# Mutating a minibinder against a DUF4123 domain-containing protein

A tyrosine on a strand of the target offers a binder two kinds of grip: an aromatic ring to lean on and a backbone to hydrogen-bond with. The target is a DUF4123 domain-containing protein from unclassified Planctomycetota, and its partner is a helical minibinder of 66 residues. Nothing here rests on a binding measurement; every structure and every effect is a prediction.

The target sequence: MNEKVMTELLVKYLFSEPATNVYAVLDGASMEQLPQLLWEHEPENICLYRGELEPDIAAVAPYLVKLEYDHPFTKLVCEKGWGNHWGIFALTPPEDDIRALRQHFRKFLMVYNPDGKLVYFRYYDPRVLRTYLPTCNTEEIKTVFGQINFYVLEDEDPSKLLRMFPDVDKVRLEKTNLI

The starting binder: QSILIELAKDGYLTPTGFFSFLIFLASNSDSEEVIEQAEKAIAKIKDKEEKEIFKKLLEQFKKAFQ

Backbone model:
């Protein structure tokens, strides 16, 4: 597959939904120098961790980033990150702002597992989220989606795109080829 | 847990690696237990400067997602 064609299809897919914003939750631990890339390209972004972070933590922290269709950072993420576990995409209503979404995404950084233990949830890793979402019950769906319309993320085969959204009492999964 | 302590003592973990390992452990086990073991490990570090670095990282681990 030509990487340039796949990137163009991915960008077009993300920005073809009418009346939506496109956000990424990017995993600093899965990529190199995320804070530097954010500083260089200046997309609207906010760290999901609270407080003034040591550089060593900031380097591996998750960041919520608003993507714009014609921004160089969007192309960078779609070209370099797809298939490399940089993060996930969330398509949101147009009235949402980044601070409200930060509050949403912070709610489940720590979750109780079935044994009642409080564990860290790496939902922004596509390898974790694509396995988890299909197992969600009604309450988990409400928690993880909130007002988010769709999650979009890479499949195990990066030529395939996963779109995940609530459907009654379960998460529905649709696959699209990025050929 | 005790492997975390031994690696830190021998200089095998960078500060970034320590924080990432805490996240890994907390993703797979009780976060309160991870914190307790990390506190015990840090208490055994002899180099005071290194000890303070890891103490600060653990405090940020405790607070960053709350």
């Amino acid at each position: 597959m030509n990487e340039k064609v796949m990137t163009e299809l991915l960008v077009k897919y993300l920005f073809s939904e009418p009346a939506t914003n496109v956000y990424a939750v990017l995993d600093g631990a899965s990529m190199e120098q995320l804070p530097q890339l954010l500083w260089e390209h200046e997309p609207e972004n906010i760290c999901l961790y609270r407080g003034e972070l040591e550089p060593d933590i900031a380097a591996v922290a998750p960041y919520l980033v608003k993507l714009e269709y014609d921004h160089p950072f969007t192309k960078l993420v779609c070209e370099k990150g797809w298939g490399n576990h940089w993060g996930i995409f969330a398509l949101t209503p147009p009235e949402d702002d980044i601070r409200a979404l930060r509050q949403h995404f912070r709610k489940f950084l720590m979750v109780y597992n079935p044994d009642g233990k409080l564990v860290y949830f790496r939902y922004y890793d596509p390898r974790v989220l694509r396995t988890y979402l299909p197992t969600c019950n009604t309450e988990e769906i409400k928690t993880v989606f909130g007002q988010i319309n769709f999650y979009v993320l890479e499949d195990e085969d990066p030529s395939k795109l996963l779109r995940m959204f609530p459907d009654v009492d379960k998460v529905r999964l649709e696959k699209t080829n990025l050929i | 847990q005790s492997i975390l302590i031994e690696l830190a003592k021998d200089g095998y973990l960078t500060p970034t690696g320590f924080f990432s390992f805490l996240i890994f452990l907390a993703s797979n086990s009780d976060s309160e237990e991870v914190i307790e073991q990390a506190e015990k490990a840090i208490a055994k570090i002899k180099d005071k400067e290194e000890k303070e670095i890891f103490k600060k990282l653990l405090e940020q681990f405790k607070k960053a997602f709350q």

That tyrosine is the target's Y120. The binder's second helix runs from the target's D56 and V60 across to Y120, and the start of its third helix meets the target's L118. Its fourth helix lies along the target's loop from Y49 to E54, ending near R106 and M110. Every mutation is in the binder, and each variant is compared with the reference, the best design so far, which at first is the starting binder.

1. Q60H changes a fourth-helix glutamine that hydrogen-bonds to the backbone of the target's E52 and E54 and rests against L53, E54 and I57. True or false: this variant is predicted to bind less tightly than the reference? True, and by a wide margin. The model cannot place it reliably on the target. Histidine can form hydrogen bonds too, but its rigid ring probably cannot reach the backbone groups that glutamine's flexible amide finds.

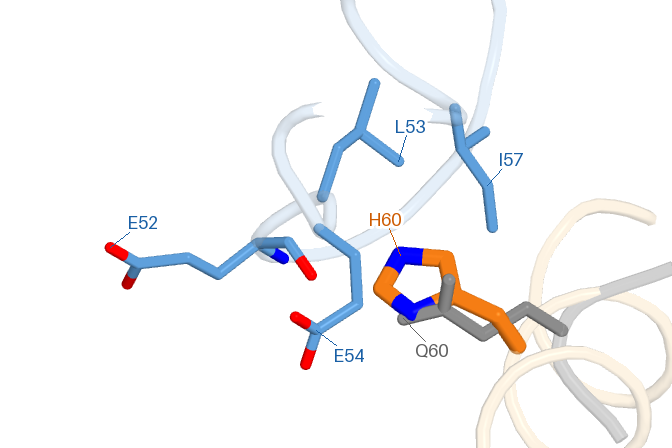
Q60H beside the target's E52, L53, E54 and I57, with the old side chain in gray, the new one in orange and target residues in blue. Dashes in these pictures mark polar contacts in a single prediction; some don't hold up in repeat predictions, and the text doesn't count them.

2. S31V sits at the start of the third helix, where serine hydrogen-bonds with the backbone of the target's L118, partly through its own backbone. A basic question: what does valine do to predicted affinity? It reduces it, and the binding position becomes uncertain. Valine has no hydroxyl, and its branched side chain may disturb the local shape that lets the two backbones meet.

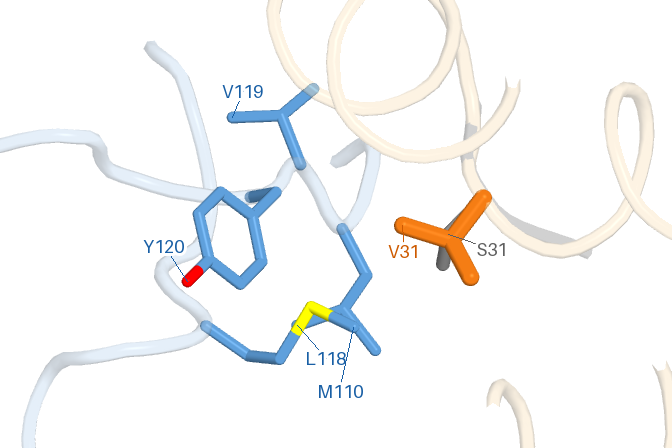
S31V with the target's M110, L118, V119 and Y120.

3. T16Y replaces a second-helix threonine that hydrogen-bonds to the target's D56, including its backbone, and touches V60. Suppose we are deciding whether to order this variant: should it bind better or worse than the reference? Much worse, the prediction says, and no dependable complex emerges. Tyrosine keeps a hydroxyl but holds it at the far end of a large ring, probably too far out for such a close approach to D56.

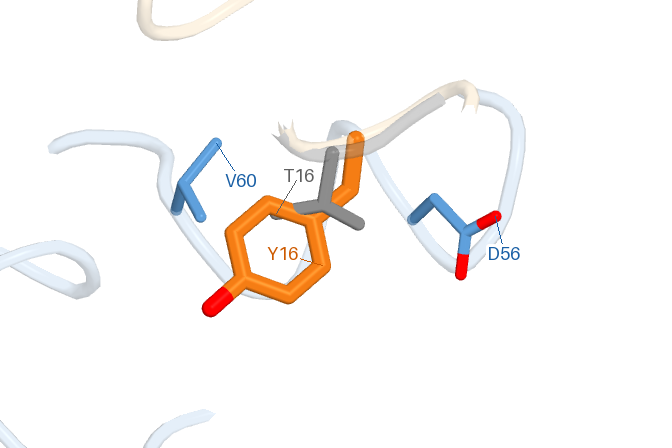
T16Y with the target's D56 and V60.

4. S27M lengthens a second-helix serine that only grazes the target's V119, Y120 and R122. Which tag fits its predicted binding: better, worse or tie? Worse, and greatly so, with no settled placement on the target. A light contact need not mean there is room to fill, and methionine may simply be too long for this gap.

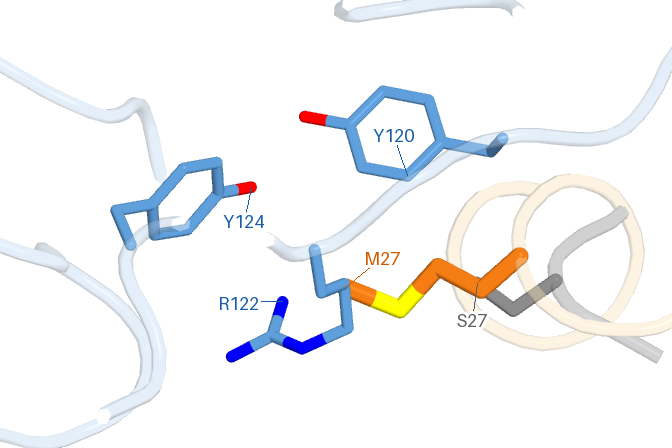
S27M, laid onto the earlier design's pose, with the target's Y120, R122 and Y124.

5. A26L changes the neighboring alanine, whose backbone hydrogen-bonds with that of the target's Y120. Would this variant be expected to bind more weakly than the reference, or more strongly? More strongly, most likely. Leucine keeps the backbone bond and also lies against Y120, and this added nonpolar contact plausibly explains the gain. The rest of the helix adjusts: the binder's I23 now reaches the target's V60 and R122, and its S27 settles against R122. In exchange, the binder's T16 loses its bond to the D56 backbone, and its F19 lets go of the target's Y49 and V60. The A26L design becomes the reference.

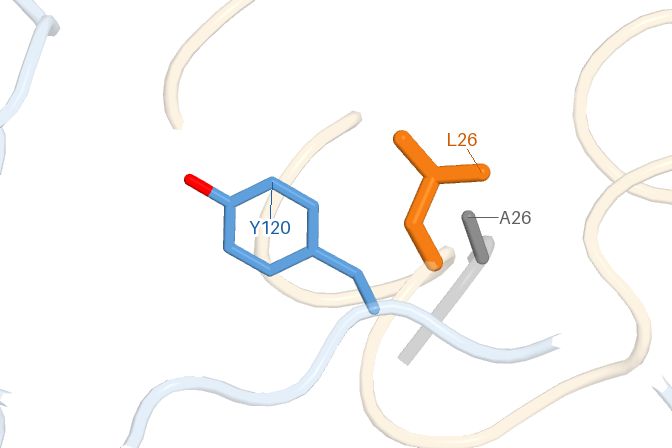
A26L with the target's Y120.

6. I23L rearranges a second-helix side chain that now touches the target's V60, Y120 and R122. Is it tolerated without loss of predicted affinity? No, affinity drops in the model. Leucine still meets V60 and Y120 but no longer R122. The two isomers are equally large and similarly greasy, so shape is the likely cause: isoleucine branches next to the backbone, leucine one carbon farther out.

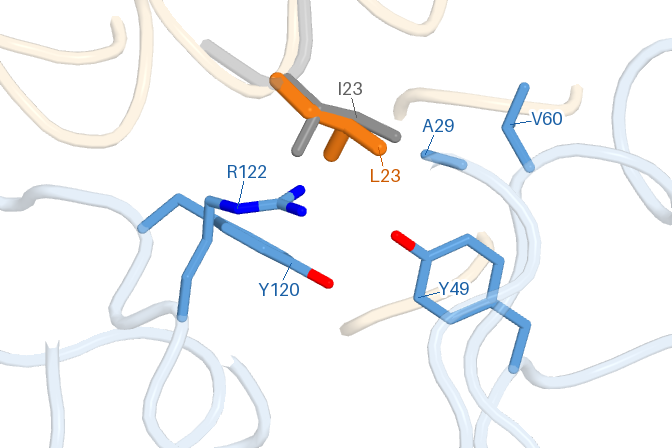
I23L with the target's A29, Y49, V60, Y120 and R122.

7. I23T puts threonine in place of that same isoleucine, between the target's V60, Y120 and R122. True or false: its computed binding is weaker than that of the reference? True, far weaker, and its position on the target is in doubt. Threonine keeps the early branch but is smaller and polar. Together with the leucine result, this suggests that the spot needs both the shape and the nonpolar bulk of isoleucine.

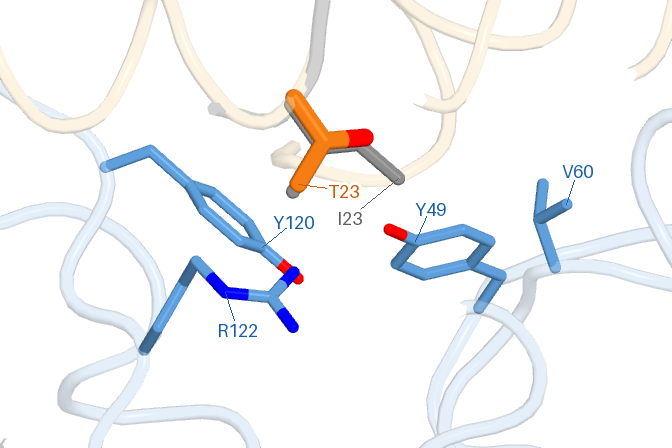
I23T with the target's Y49, V60, Y120 and R122.

8. F61A removes a fourth-helix ring that leans on the target's I57. What, simply put, does that do to modelled affinity? It lowers it sharply, leaving no trustworthy picture of the complex. So modest a contact hardly accounts for so large a loss. The ring may also brace the binder's own helices, which alanine could not do.

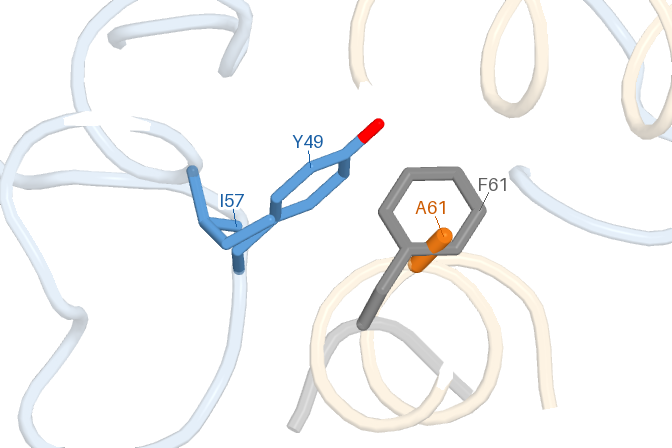
F61A, laid onto the earlier design's pose, with the target's Y49 and I57.

9. Q66D changes the binder's last residue, whose backbone hydrogen-bonds to the target's R106. If we were placing an order, should we expect better or worse binding than the reference gives? Worse; predicted binding falls. An acid near an arginine sounds attractive, yet aspartate makes only the same backbone bond and gains no salt bridge. The contacts leave the decline unexplained.

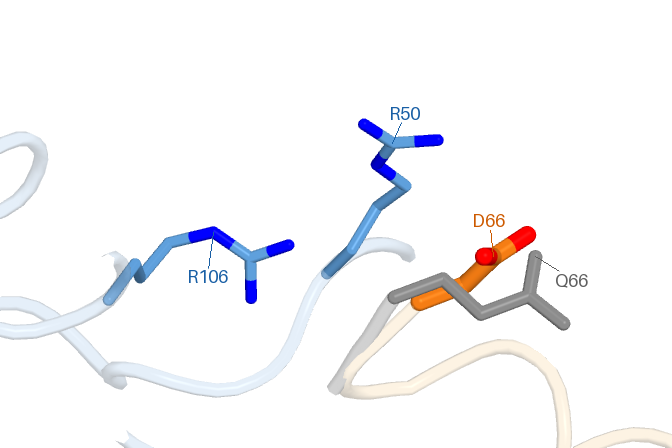
Q66D with the target's R50 and R106.

10. L57F enlarges a leucine on the binder's fourth helix that nestles against the target's E54, D56 and I57. Better, worse or tie: how should we tag the prediction? Worse, by a long way, and the model finds no convincing way to seat this variant. Both side chains are hydrophobic, so the trouble is probably the wide, flat ring, which may not fit where leucine does.

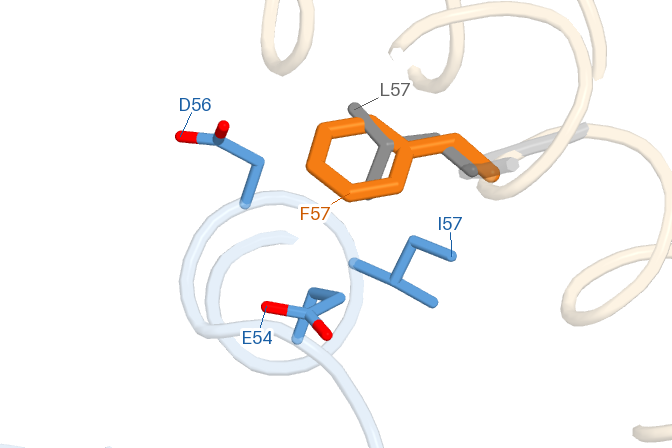
L57F with the target's E54, D56 and I57.

11. S27N returns to the binder's serine 27, which in the present reference rests on the target's R122. Would asparagine make the predicted binding weaker or stronger? Much weaker, most likely, though the arrangement of the complex is unresolved. Asparagine is polar and methionine is not, but both are larger than serine and both fare badly. Lack of space is the simplest inference.

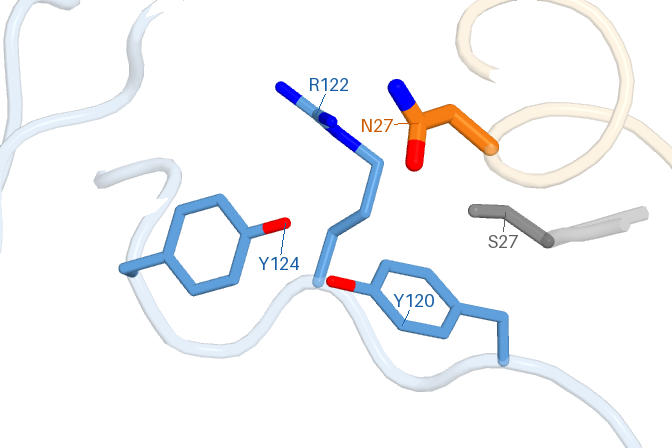
S27N with the target's Y120, R122 and Y124.

12. F65Y adds a hydroxyl to a ring at the end of the fourth helix, set among the target's Y49, L109, M110 and Y120. Is so small an addition tolerated without loss of affinity? No, the computed loss is large, and no clear binding mode remains. These neighbors offer a mostly nonpolar surface, where a hydroxyl would probably crowd the pocket or give up water without finding a new partner.

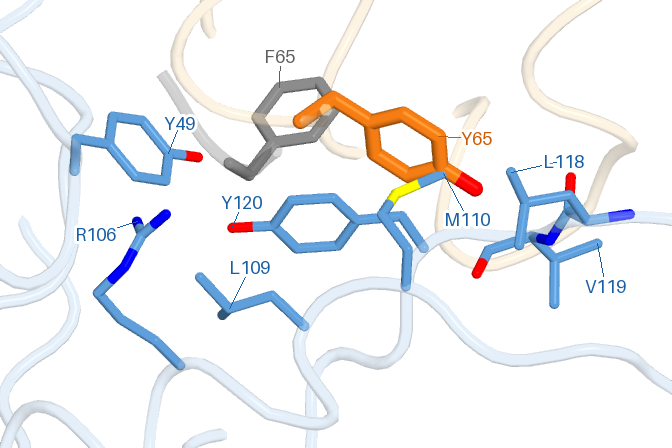
F65Y, laid onto the earlier design's pose, with the target's Y49, R106, L109, M110, L118, V119 and Y120.

13. T16A trims the threonine that, in the present reference, lies against the target's D56. True or false: the variant is expected to bind less tightly than the reference? True again, much less tightly, and it cannot be positioned with any assurance. Since both a larger and a smaller residue do poorly here, threonine's compact shape and nearby hydroxyl seem to suit this spot, although its contact alone does not explain so steep a fall.

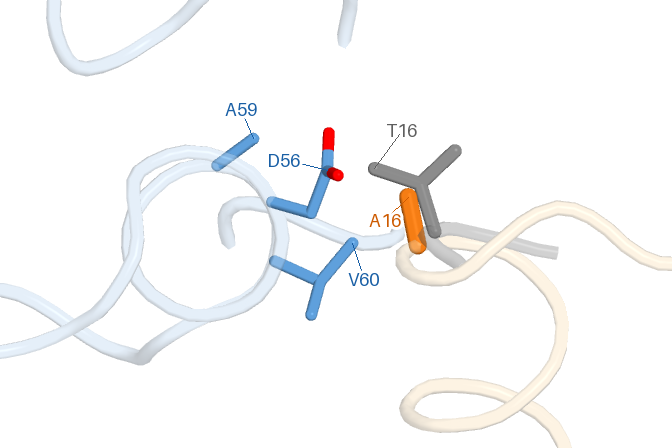
T16A with the target's D56, A59 and V60.

14. F61R swaps the binder's ring beside the target's I57 for a long, charged side chain. Forgive a simple question, but what happens to predicted affinity? It drops steeply, and the model gives no firm placement. Arginine supplies the bulk that alanine lacked and still does not serve. The position probably needs bulk that is hydrophobic, whether to meet I57 or to support the binder's fold.

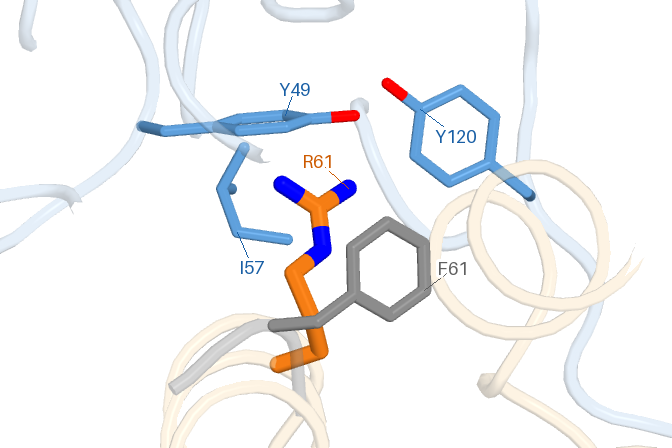
F61R, laid onto the earlier design's pose, with the target's Y49, I57 and Y120.

15. K63E reverses the charge of a fourth-helix lysine that just brushes the target's R50. Before ordering it, should we expect it to bind better or worse than the reference? Neither; the prediction is about the same. Glutamate also only skims R50, so the side chain probably faces mostly into water, where its charge counts for little. The reference keeps its lysine.

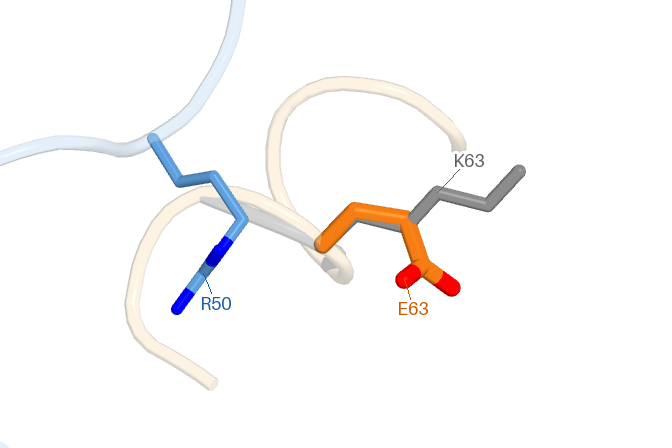
K63E with the target's R50.

16. F65I puts a branched aliphatic side chain in place of the ring among the target's Y49, L109, M110 and Y120. Which tag does its predicted binding earn: better, worse or tie? Better. Isoleucine gives up L109 but holds on to Y49, M110 and Y120. Nearby, the binder's F61 gains contact with the target's Y49, and the backbone of its Q66 gains a hydrogen bond to the target's R50. A smaller nonpolar residue may let the helix end sit closer, which would also fit the poor result with the larger, more polar tyrosine. F65I joins A26L in the reference.

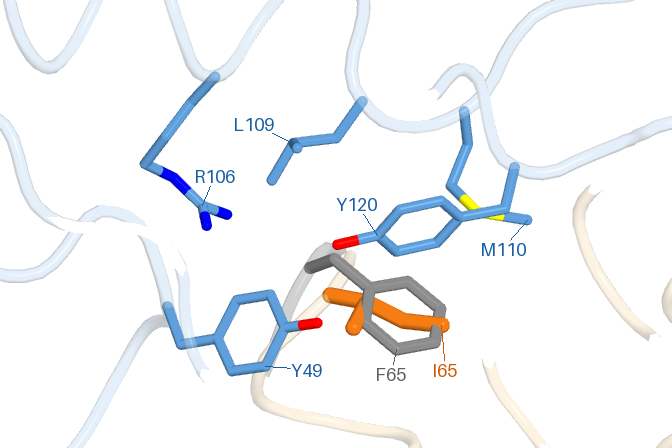
F65I with the target's Y49, R106, L109, M110 and Y120.

The best design overall is therefore A26L/F65I. It is predicted to bind far better than the starting binder, and its interface is modelled with confidence.

The final sequence: QSILIELAKDGYLTPTGFFSFLIFLLSNSDSEEVIEQAEKAIAKIKDKEEKEIFKKLLEQFKKAIQ

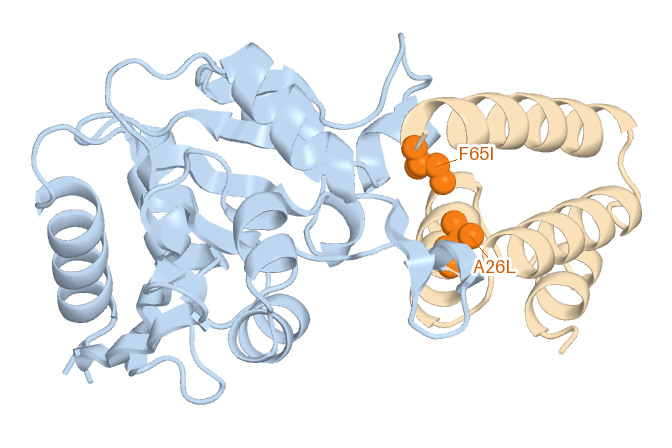
The whole final complex, with the target in pale blue, the binder in pale orange and the side chains changed by A26L/F65I as orange spheres.

What, then, does this target want from a binder? The predictions favor closely fitted nonpolar side chains around the target's Y120: isoleucine at binder position 23, leucine at 26 and isoleucine at 65, which also meets Y49 and M110. Around the target's I57, they favor leucine at binder position 57 and phenylalanine at 61, which reaches Y49 as well.

Among polar residues, they favor the binder's Q60 for bonding to the backbone of the target's E52 and E54, its T16 against D56, its small S27 beside R122 and its S31 at the L118 backbone. The binder's backbone at positions 26, 31, 64 and 66 should stay within hydrogen-bonding reach of the target's Y120, L118, R50 and R106.

The predictions argue against extra bulk at binder positions 16, 27 and 57, against trimming 16 or 61, and against polar or charged replacements at 23, 61 and 65. Nor do they reward an acid merely for being near a target arginine: it makes little difference at binder position 63 and lowers predicted binding at 66.